# Minibinder variants against sulfopyruvate decarboxylase subunit alpha

The target is sulfopyruvate decarboxylase subunit alpha from Methanococcus maripaludis.

Target sequence: MNASEAVYKAILDSGVDFVTSVPCANLKTVLNYLNDDKDIQHIPVTREEEGIGVCTGAYLGGRKTALLMQNSGLGNSINAIGSLVKVYKIPILIIISHRGDLKEKISAQIPMGQWTKKLLETVEIPYFSPKTPDEAYKLIKDASELSINMEYPVAILLDALYWEHDK

Starting binder sequence: QYFLDPESFRRVFGAIEIGVMSVGFKSEKKRKEIQSNLNKMLKKLEDSGDYEKVDFIKRLMVKVKRS

Predicted complex (target, then binder):
Amino acid sequence: MNASEAVYKAILDSGVDFVTSVPCANLKTVLNYLNDDKDIQHIPVTREEEGIGVCTGAYLGGRKTALLMQNSGLGNSINAIGSLVKVYKIPILIIISHRGDLKEKISAQIPMGQWTKKLLETVEIPYFSPKTPDEAYKLIKDASELSINMEYPVAILLDALYWEHDK
Amino acid sequence: QYFLDPESFRRVFGAIEIGVMSVGFKSEKKRKEIQSNLNKMLKKLEDSGDYEKVDFIKRLMVKVKRS
């Protein structure tokens, strides 16, 4: 499996049936797979904090949810994570394309890239950073189960080295 | 308070409604499930004293009942 296939198959095999997203370049292929899958309800949103709200509503409706986003979206999500998700114990599998770290060439991406893990630690979201498609498949499935069991979001960080496995 | 302004509150809580309605409730069993989950959230909100959020969830519960 290449990088995008592993993410898509892990979402399916986790039993996730409701996905929200804010599109970004590295997630394009995964989002195309989700759009073509009749067993997945996919709701693209304009802001990541809205994706958290939609996932919350879907969870209250009995769905198992994921949010796919770029790391920059964590910044607009902090309020929703604290005031909605943590207070009301909402599980969400959060799959983050992690730009602004090793191999990043766009200077405007670097500050948030360096802050991503610190922000997740601040809001107490566990995160895991698989390096290969096989690791991503296993860790995404485990993260989805951990999110359900701890009643809180769990994040998977997919950096530039991970996405090289699409090439 | 992590919802510091009224527009962020409306945006995120409006998105909850979108999530509930996107799932849908074609059966009475599903409708009752959603109502039960919303009521649990309502009780936690009432304990916190957050009047605006209480009012929003109450209105959503009415929409689910009427649909």
């Amino acid at each position: 499996m290449n990088a995008s296939e592993a993410v898509y198959k892990a979402i399916l095999d986790s039993g996730v049936d409701f996905v929200t997203s804010v599109p970004c370049a590295n997630l394009k292929t995964v989002l195309n797979y989700l759009n073509d899958d009749k067993d997945i309800q996919h709701i693209p949103v304009t802001r990541e904090e809205e994706g958290i709200g939609v996932c919350t509503g879907a969870y209250l409706g009995g769905r198992k949810t994921a949010l796919l986003m770029q790391n920059s979206g964590l910044g607009n999500s902090i309020n929703a994570i604290g005031s909605l998700v943590k207070v009301y114990k909402i599980p969400i599998l959060i799959i983050i394309s992690h730009r602004g770290d090793l191999k990043e060439k766009i200077s405007a991406q670097i500050p948030m890239g360096q802050w991503t893990k610190k922000l997740l630690e601040t809001v107490e979201i566990p995160y895991f950073s698989p390096k290969t498609p096989d690791e991503a498949y296993k860790l995404i499935k485990d993260a989805s189960e951990l999110s359900i069991n701890m009643e809180y979001p769990v994040a998977i960080l997919l950096d530039a080295l991970y996405w090289e496995h699409d090439k | 308070q992590y919802f510091l302004d009224p527009e962020s509150f409306r945006r995120v809580f409006g998105a909850i409604e979108i999530g509930v309605m996107s799932v849908g409730f074609k059966s009475e069993k599903k409708r009752k499930e959603i109502q039960s989950n919303l009521n649990k959230m309502l009780k936690k909100l009432e304990d916190s004293g957050d009047y605006e959020k209480v009012d929003f969830i109450k209105r959503l519960m009415v929409k689910v009942k009427r649909s």

All structures, and all judgments of whether a mutation strengthens, weakens or maintains binding, are computed rather than measured.

## 1. Tyr2→Asn, Val20→Leu, Met41→Val

With Tyr2→Asn, Val20→Leu and Met41→Val, the binder is predicted to bind worse than the starting design. Leu20 in its first helix and Val41 in its second both reach target Leu60, but contacts with target Ala80, Val54 and Phe18 disappear. The longer leucine may fit poorly over target Gly57, although its effect is not isolated.

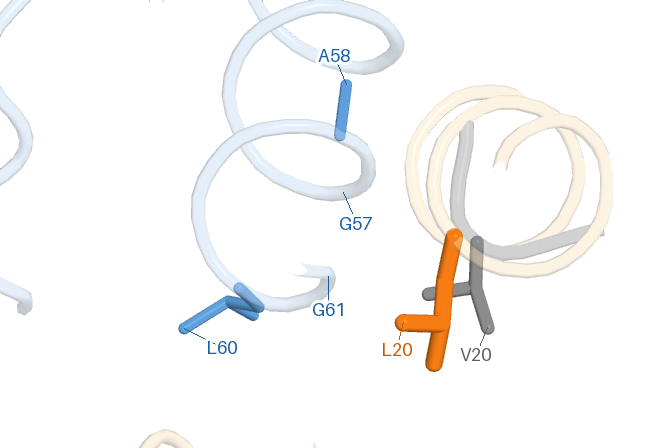
Val20→Leu near target Gly57 and Leu60, with the old side chain gray, the new one orange and target residues blue. Each close-up shows one of several predicted models, with close polar atoms joined by dashes; the text goes by what most predictions agree on, which may be fewer bonds.

## 2. Arg11→Tyr, Val20→Leu

Pairing Arg11→Tyr with Val20→Leu makes predicted binding weaker, so the starting design stays. In the first helix, Tyr11 hydrogen-bonds to target Glu50 but gives up arginine's salt bridge to Glu49. Contacts with target Val54 and Phe18 vanish again, which casts suspicion on the shared Leu20.

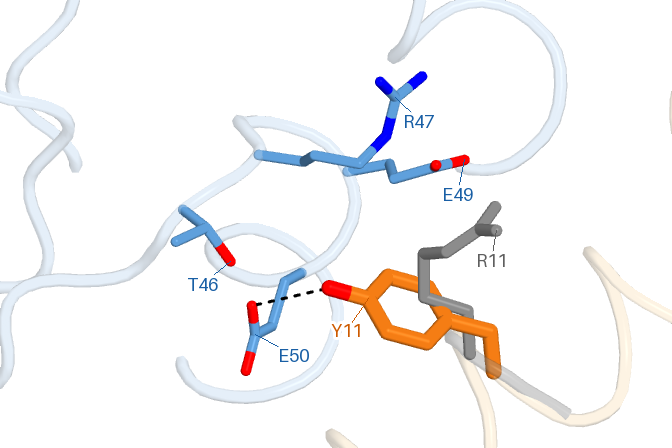
Arg11→Tyr beside target Arg47, Glu49 and Glu50.

## 3. Ser22→Tyr, Leu45→Ile

The variant with Ser22→Tyr and Leu45→Ile is predicted to bind slightly better and becomes the best design so far. Tyr22, in the first helix, keeps the contact with target Phe18 and the backbone hydrogen bond to Gln41 while reaching Ile43. Ile45, in the second helix, still meets target Tyr88. Either mutation could be responsible.

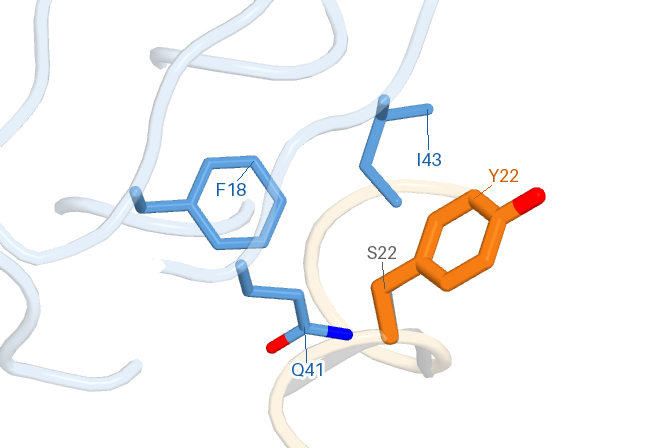
Ser22→Tyr with target Phe18, Gln41 and Ile43.

## 4. Ala15→Gly

Ala15→Gly alone is computed to be unfavorable and is not kept. Alanine in the first helix rests against target Glu50 and Gly53, whereas glycine only grazes them. Removing the methyl group plausibly costs packing and helix stability in this background.

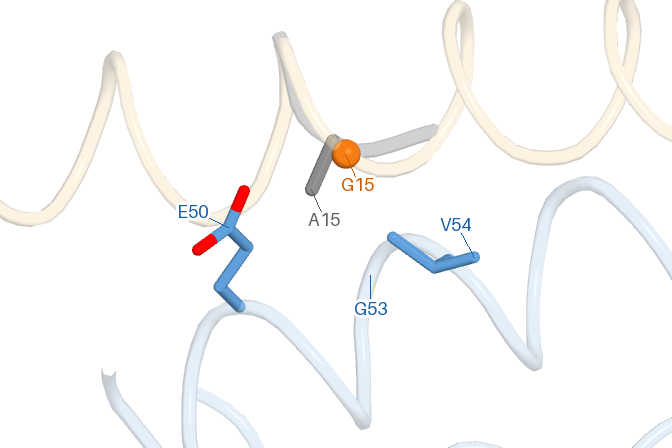
Ala15→Gly opposite target Glu50, Gly53 and Val54.

## 5. Ala15→Gly, Ile45→Tyr

When Ala15→Gly comes with Ile45→Tyr, predicted affinity decreases sharply. The original residues touch target Glu50, Gly53 and Tyr88, but this variant cannot be placed reliably on the target, so there are no new contacts to interpret.

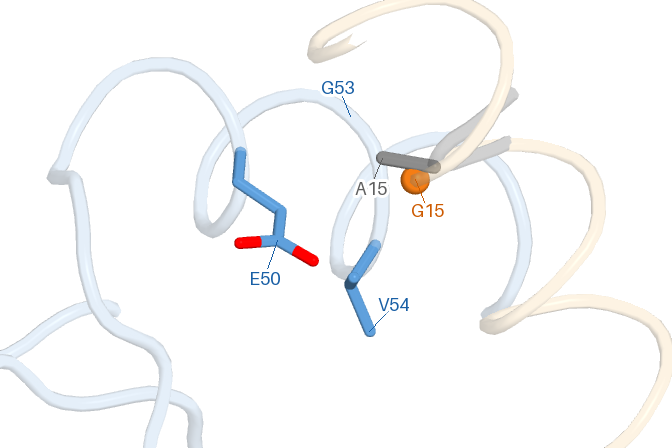
Ala15→Gly near target Glu50, Gly53 and Val54.

## 6. Phe13→Leu, Val23→Phe, Ile45→Met

Phe13→Leu, Val23→Phe and Ile45→Met together make the modelled interaction far weaker. Binder Val23, in the first helix, normally nestles against target Ala58, Gly61 and Arg63, where a ring may be too large. That remains a guess, since the variant's binding geometry is uncertain.

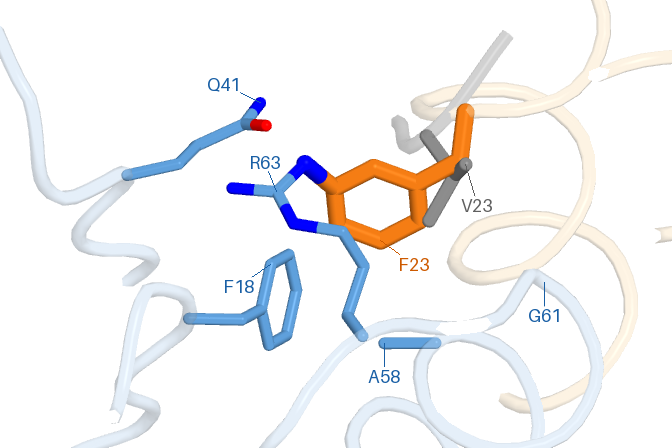
Val23→Phe among target Ala58, Gly61 and Arg63.

## 7. Ala15→Lys

With Ala15→Lys, predicted affinity increases, and the mutation is carried forward. Lysine retains the contacts with target Glu50 and Gly53 and adds Val54. Its long hydrocarbon stem probably supplies packing, and its charge may suit the acidic surroundings, although no salt bridge appears.

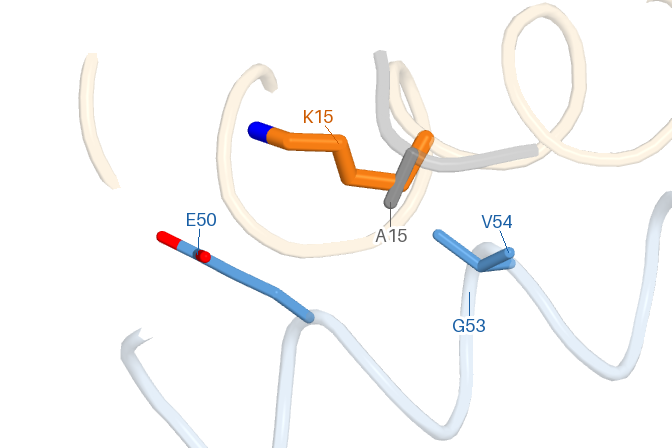
Ala15→Lys against target Glu50, Gly53 and Val54.

## 8. Tyr22→Ala, Met41→Phe, Ser48→Asn

Combining Tyr22→Ala, Met41→Phe and Ser48→Asn gives slightly stronger predicted binding, and all three are kept. Ala22 loses target Ile43 but preserves the Phe18 contact and the backbone hydrogen bond to Gln41, which needs no particular side chain. In the second helix, Phe41 spans target Leu60 and Tyr88, while Asn48 brushes Val87 and Tyr88. The aromatic ring may suit this hydrophobic patch, but it is not tested alone.

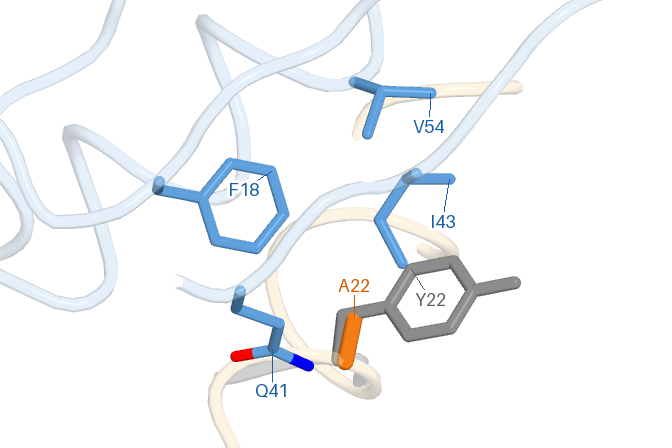
Tyr22→Ala beside target Phe18, Gln41 and Ile43.

## 9. Phe3→Leu, Ala22→Tyr, Ile45→Trp

A variant carrying Phe3→Leu, Ala22→Tyr and Ile45→Trp is predicted to bind far worse. Tyr22 regains target Ile43 and Trp45 meets Tyr88, but the binder shifts and its Arg11 loses the salt bridge to target Glu49. Tyr22 is tolerated in variant 3, so bulky Trp45 or the loop mutation at position 3 seems the likelier cause.

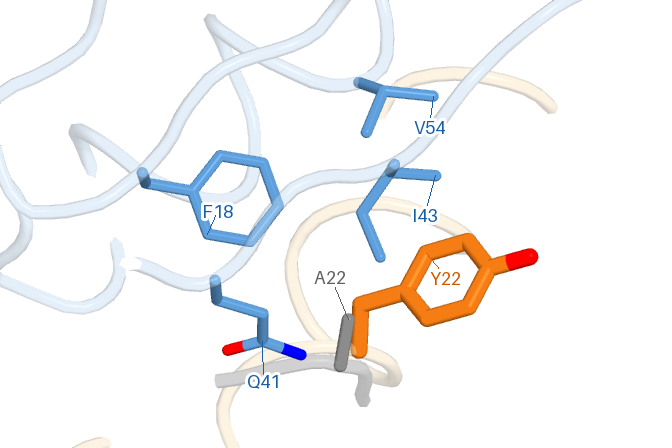
Ala22→Tyr near target Phe18, Gln41 and Ile43.

## 10. Lys15→Arg, Phe41→Ile, Ile45→Tyr

After Lys15→Arg, Phe41→Ile and Ile45→Tyr, the modelled interaction gets much weaker. The binder moves, and Arg15 takes over the salt bridge to target Glu49 from binder Arg11. Ile41 loses target Tyr88, while Tyr45 hydrogen-bonds to that residue's backbone. The new polar contacts apparently cannot offset the rearrangement.

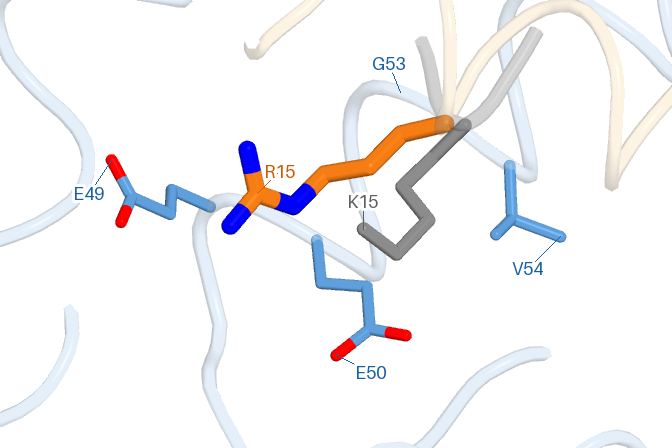
Lys15→Arg with target Glu49, Glu50 and Gly53.

## 11. Ser8→Tyr, Gly19→Trp, Ala22→Thr

The combination of Ser8→Tyr, Gly19→Trp and Ala22→Thr is computed to be strongly unfavorable. Tyr8 hydrogen-bonds to target Ser83, and Trp19 covers target Phe18, Ile43, Val54 and Gly57. However, binder positions 22 and 30 lose their hydrogen bonds to target Gln41 and Gly61. Tryptophan may wedge the first helix away from a surface that glycine lets it approach.

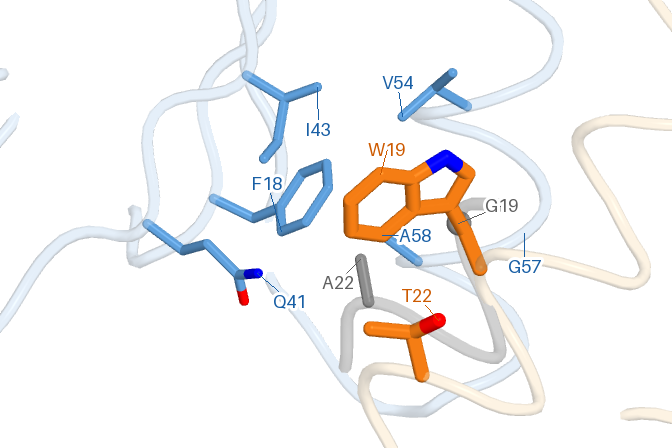
Gly19→Trp and Ala22→Thr facing target Phe18, Gln41, Ile43 and Val54.

## 12. Phe3→Glu, Val20→His, Asn48→Leu

With Phe3→Glu, Val20→His and Asn48→Leu, predicted binding is far weaker. Binder Val20 lies against target Gly57, where a larger, polar histidine could be awkward, but no dependable structure of the complex emerges to support this.

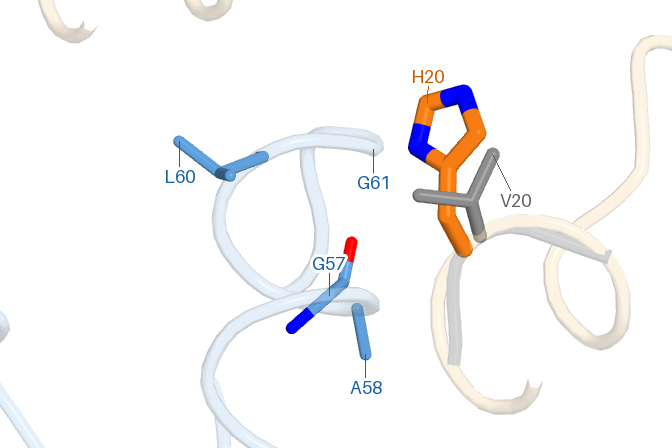
Val20→His near target Gly57 and Leu60.

## 13. Lys15→Gly, Ser27→Thr, Ile45→Leu

Lys15→Gly, Ser27→Thr and Ile45→Leu slightly increase predicted affinity, giving a new best design so far. Gly15 surrenders lysine's packing, but neighboring Ile16 gains contact with target Gly53, including a hydrogen bond between their backbones. Leu45 still touches target Tyr88, and Thr27, in a loop, has no lasting partner. Glycine may permit a closer approach here, yet it is unfavorable in variant 4, so the background or the accompanying mutations probably matter.

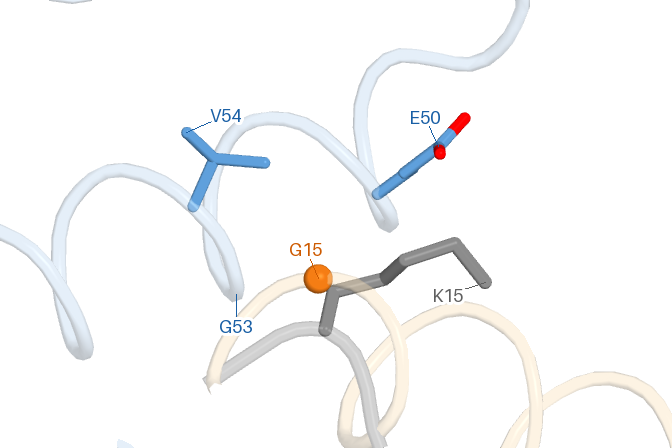
Lys15→Gly opposite target Glu50, Gly53 and Val54.

## 14. Tyr2→Phe, Phe13→Tyr, Ile18→Lys

Introducing Tyr2→Phe, Phe13→Tyr and Ile18→Lys leaves predicted binding about the same, and none is kept. Position 2 makes no stable contact, and position 13 only skims target Leu84. Lys18, in the first helix, retains target Val54 and adds a salt bridge to Glu50, whose benefit may be cancelled by the cost of shedding water.

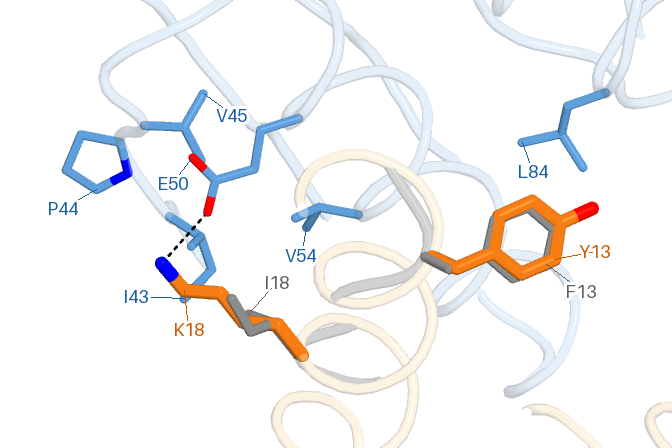
Ile18→Lys and Phe13→Tyr with target Glu50, Val54 and Leu84.

## 15. Phe13→Tyr

On its own, Phe13→Tyr is computed to be roughly neutral and is not adopted. Either ring makes only glancing contact with target Leu84, so the added hydroxyl probably has little to engage.

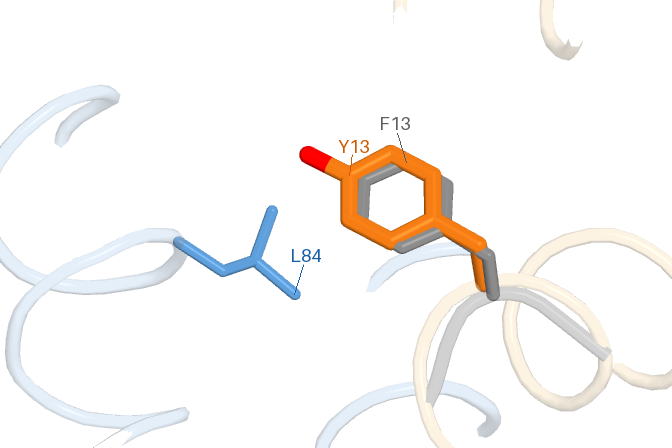
Phe13→Tyr beside target Leu84.

## 16. Phe3→Tyr, Gly19→Leu, Val23→Trp

Under Phe3→Tyr, Gly19→Leu and Val23→Trp, predicted affinity decreases greatly. Tyr3 adds a backbone hydrogen bond to target Asn79, and Leu19 presses on target Gly57 and Ala58. Trp23, however, keeps only Gly61 of valine's target partners, losing Phe18, Ala58 and Arg63. Extra bulk on this helix face again seems to spoil the fit.

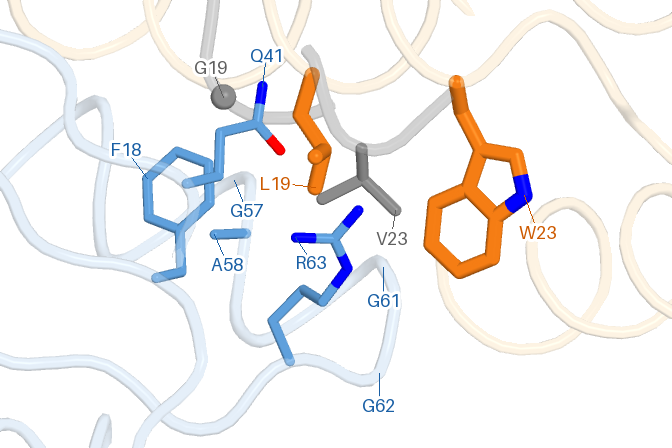
Val23→Trp and Gly19→Leu near target Phe18, Gly57, Ala58 and Gly61.

## 17. Ile18→Lys, Thr27→Ser

With Ile18→Lys and Thr27→Ser, the modelled interaction is essentially unchanged, and the best design so far stays. Lys18 touches target Ile43 and Val54 and again pairs with Glu50, while position 27 remains unengaged. As in variant 14, an added salt bridge brings no clear predicted gain.

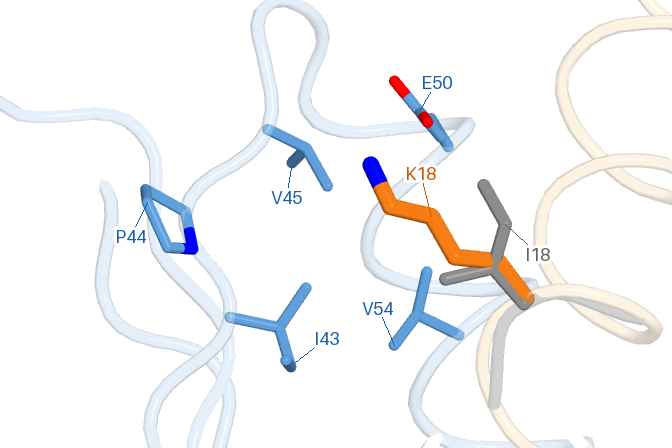
Ile18→Lys among target Ile43, Glu50 and Val54.

## 18. Phe3→Asn, Arg11→Lys, Lys30→His

The variant bearing Phe3→Asn, Arg11→Lys and Lys30→His is predicted to bind worse. Asn3 still meets target Ser83, and His30 preserves the hydrogen bond to the backbone of target Gly61. Lys11 escapes the like charge of target Arg47 but loses the salt bridge to Glu49. Arginine's longer reach may matter, although the mutations are not separated.

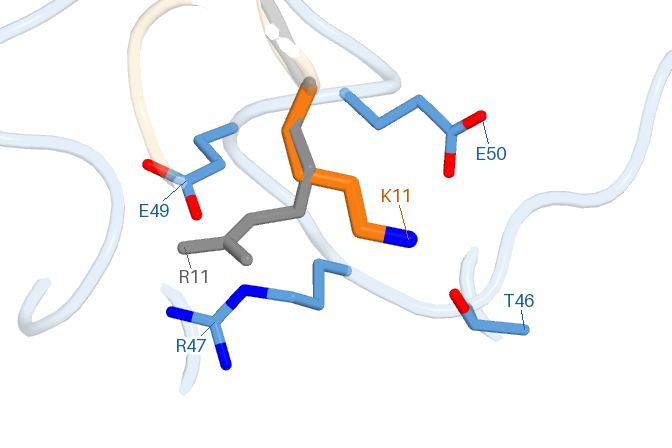
Arg11→Lys beside target Arg47 and Glu49.

## What the target wants from a binder

Variant 13 is the best overall and is predicted to bind far better than the start. Its net mutations are Ala15→Gly, Ser22→Ala, Ser27→Thr, Met41→Phe and Ser48→Asn.

Final binder sequence: QYFLDPESFRRVFGGIEIGVMAVGFKTEKKRKEIQSNLNKFLKKLEDNGDYEKVDFIKRLMVKVKRS

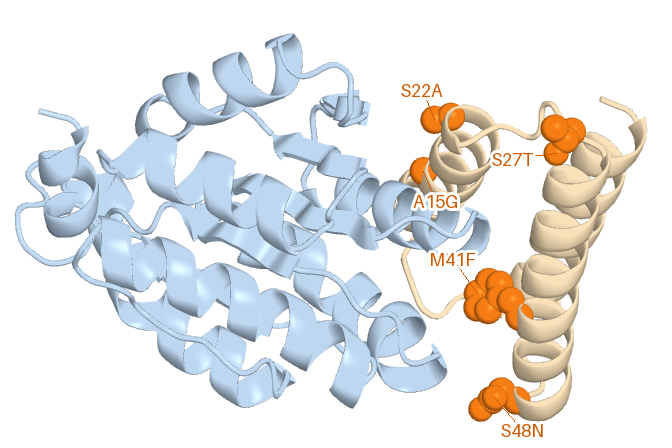
The final complex, with the target pale blue, the binder pale orange and side chains that differ from the start as orange spheres.

The predictions favor a first helix that lies close along the target helix bearing Gly53 and Gly57. Binder Ile16, Val20 and Val23 supply aliphatic packing, Gly19 leaves room, and Arg11 pairs with target Glu49. Position 22 holds target Gln41 through its backbone, whether it is serine, tyrosine or alanine. Position 15 appears to depend on context: lysine is favored over alanine, while glycine comes out ahead only alongside other mutations.

In the second helix, the favored design sets Phe41 against target Leu60, Leu84 and Tyr88, with leucine or isoleucine suiting position 45. Binder Lys30 and Asn37 hydrogen-bond to the target backbone at Gly61 and Leu60.

The predictions disfavor larger side chains at binder positions 19, 20 and 23, aromatic residues at 45, and replacement of Arg11, although each of these warnings rests on variants with several mutations.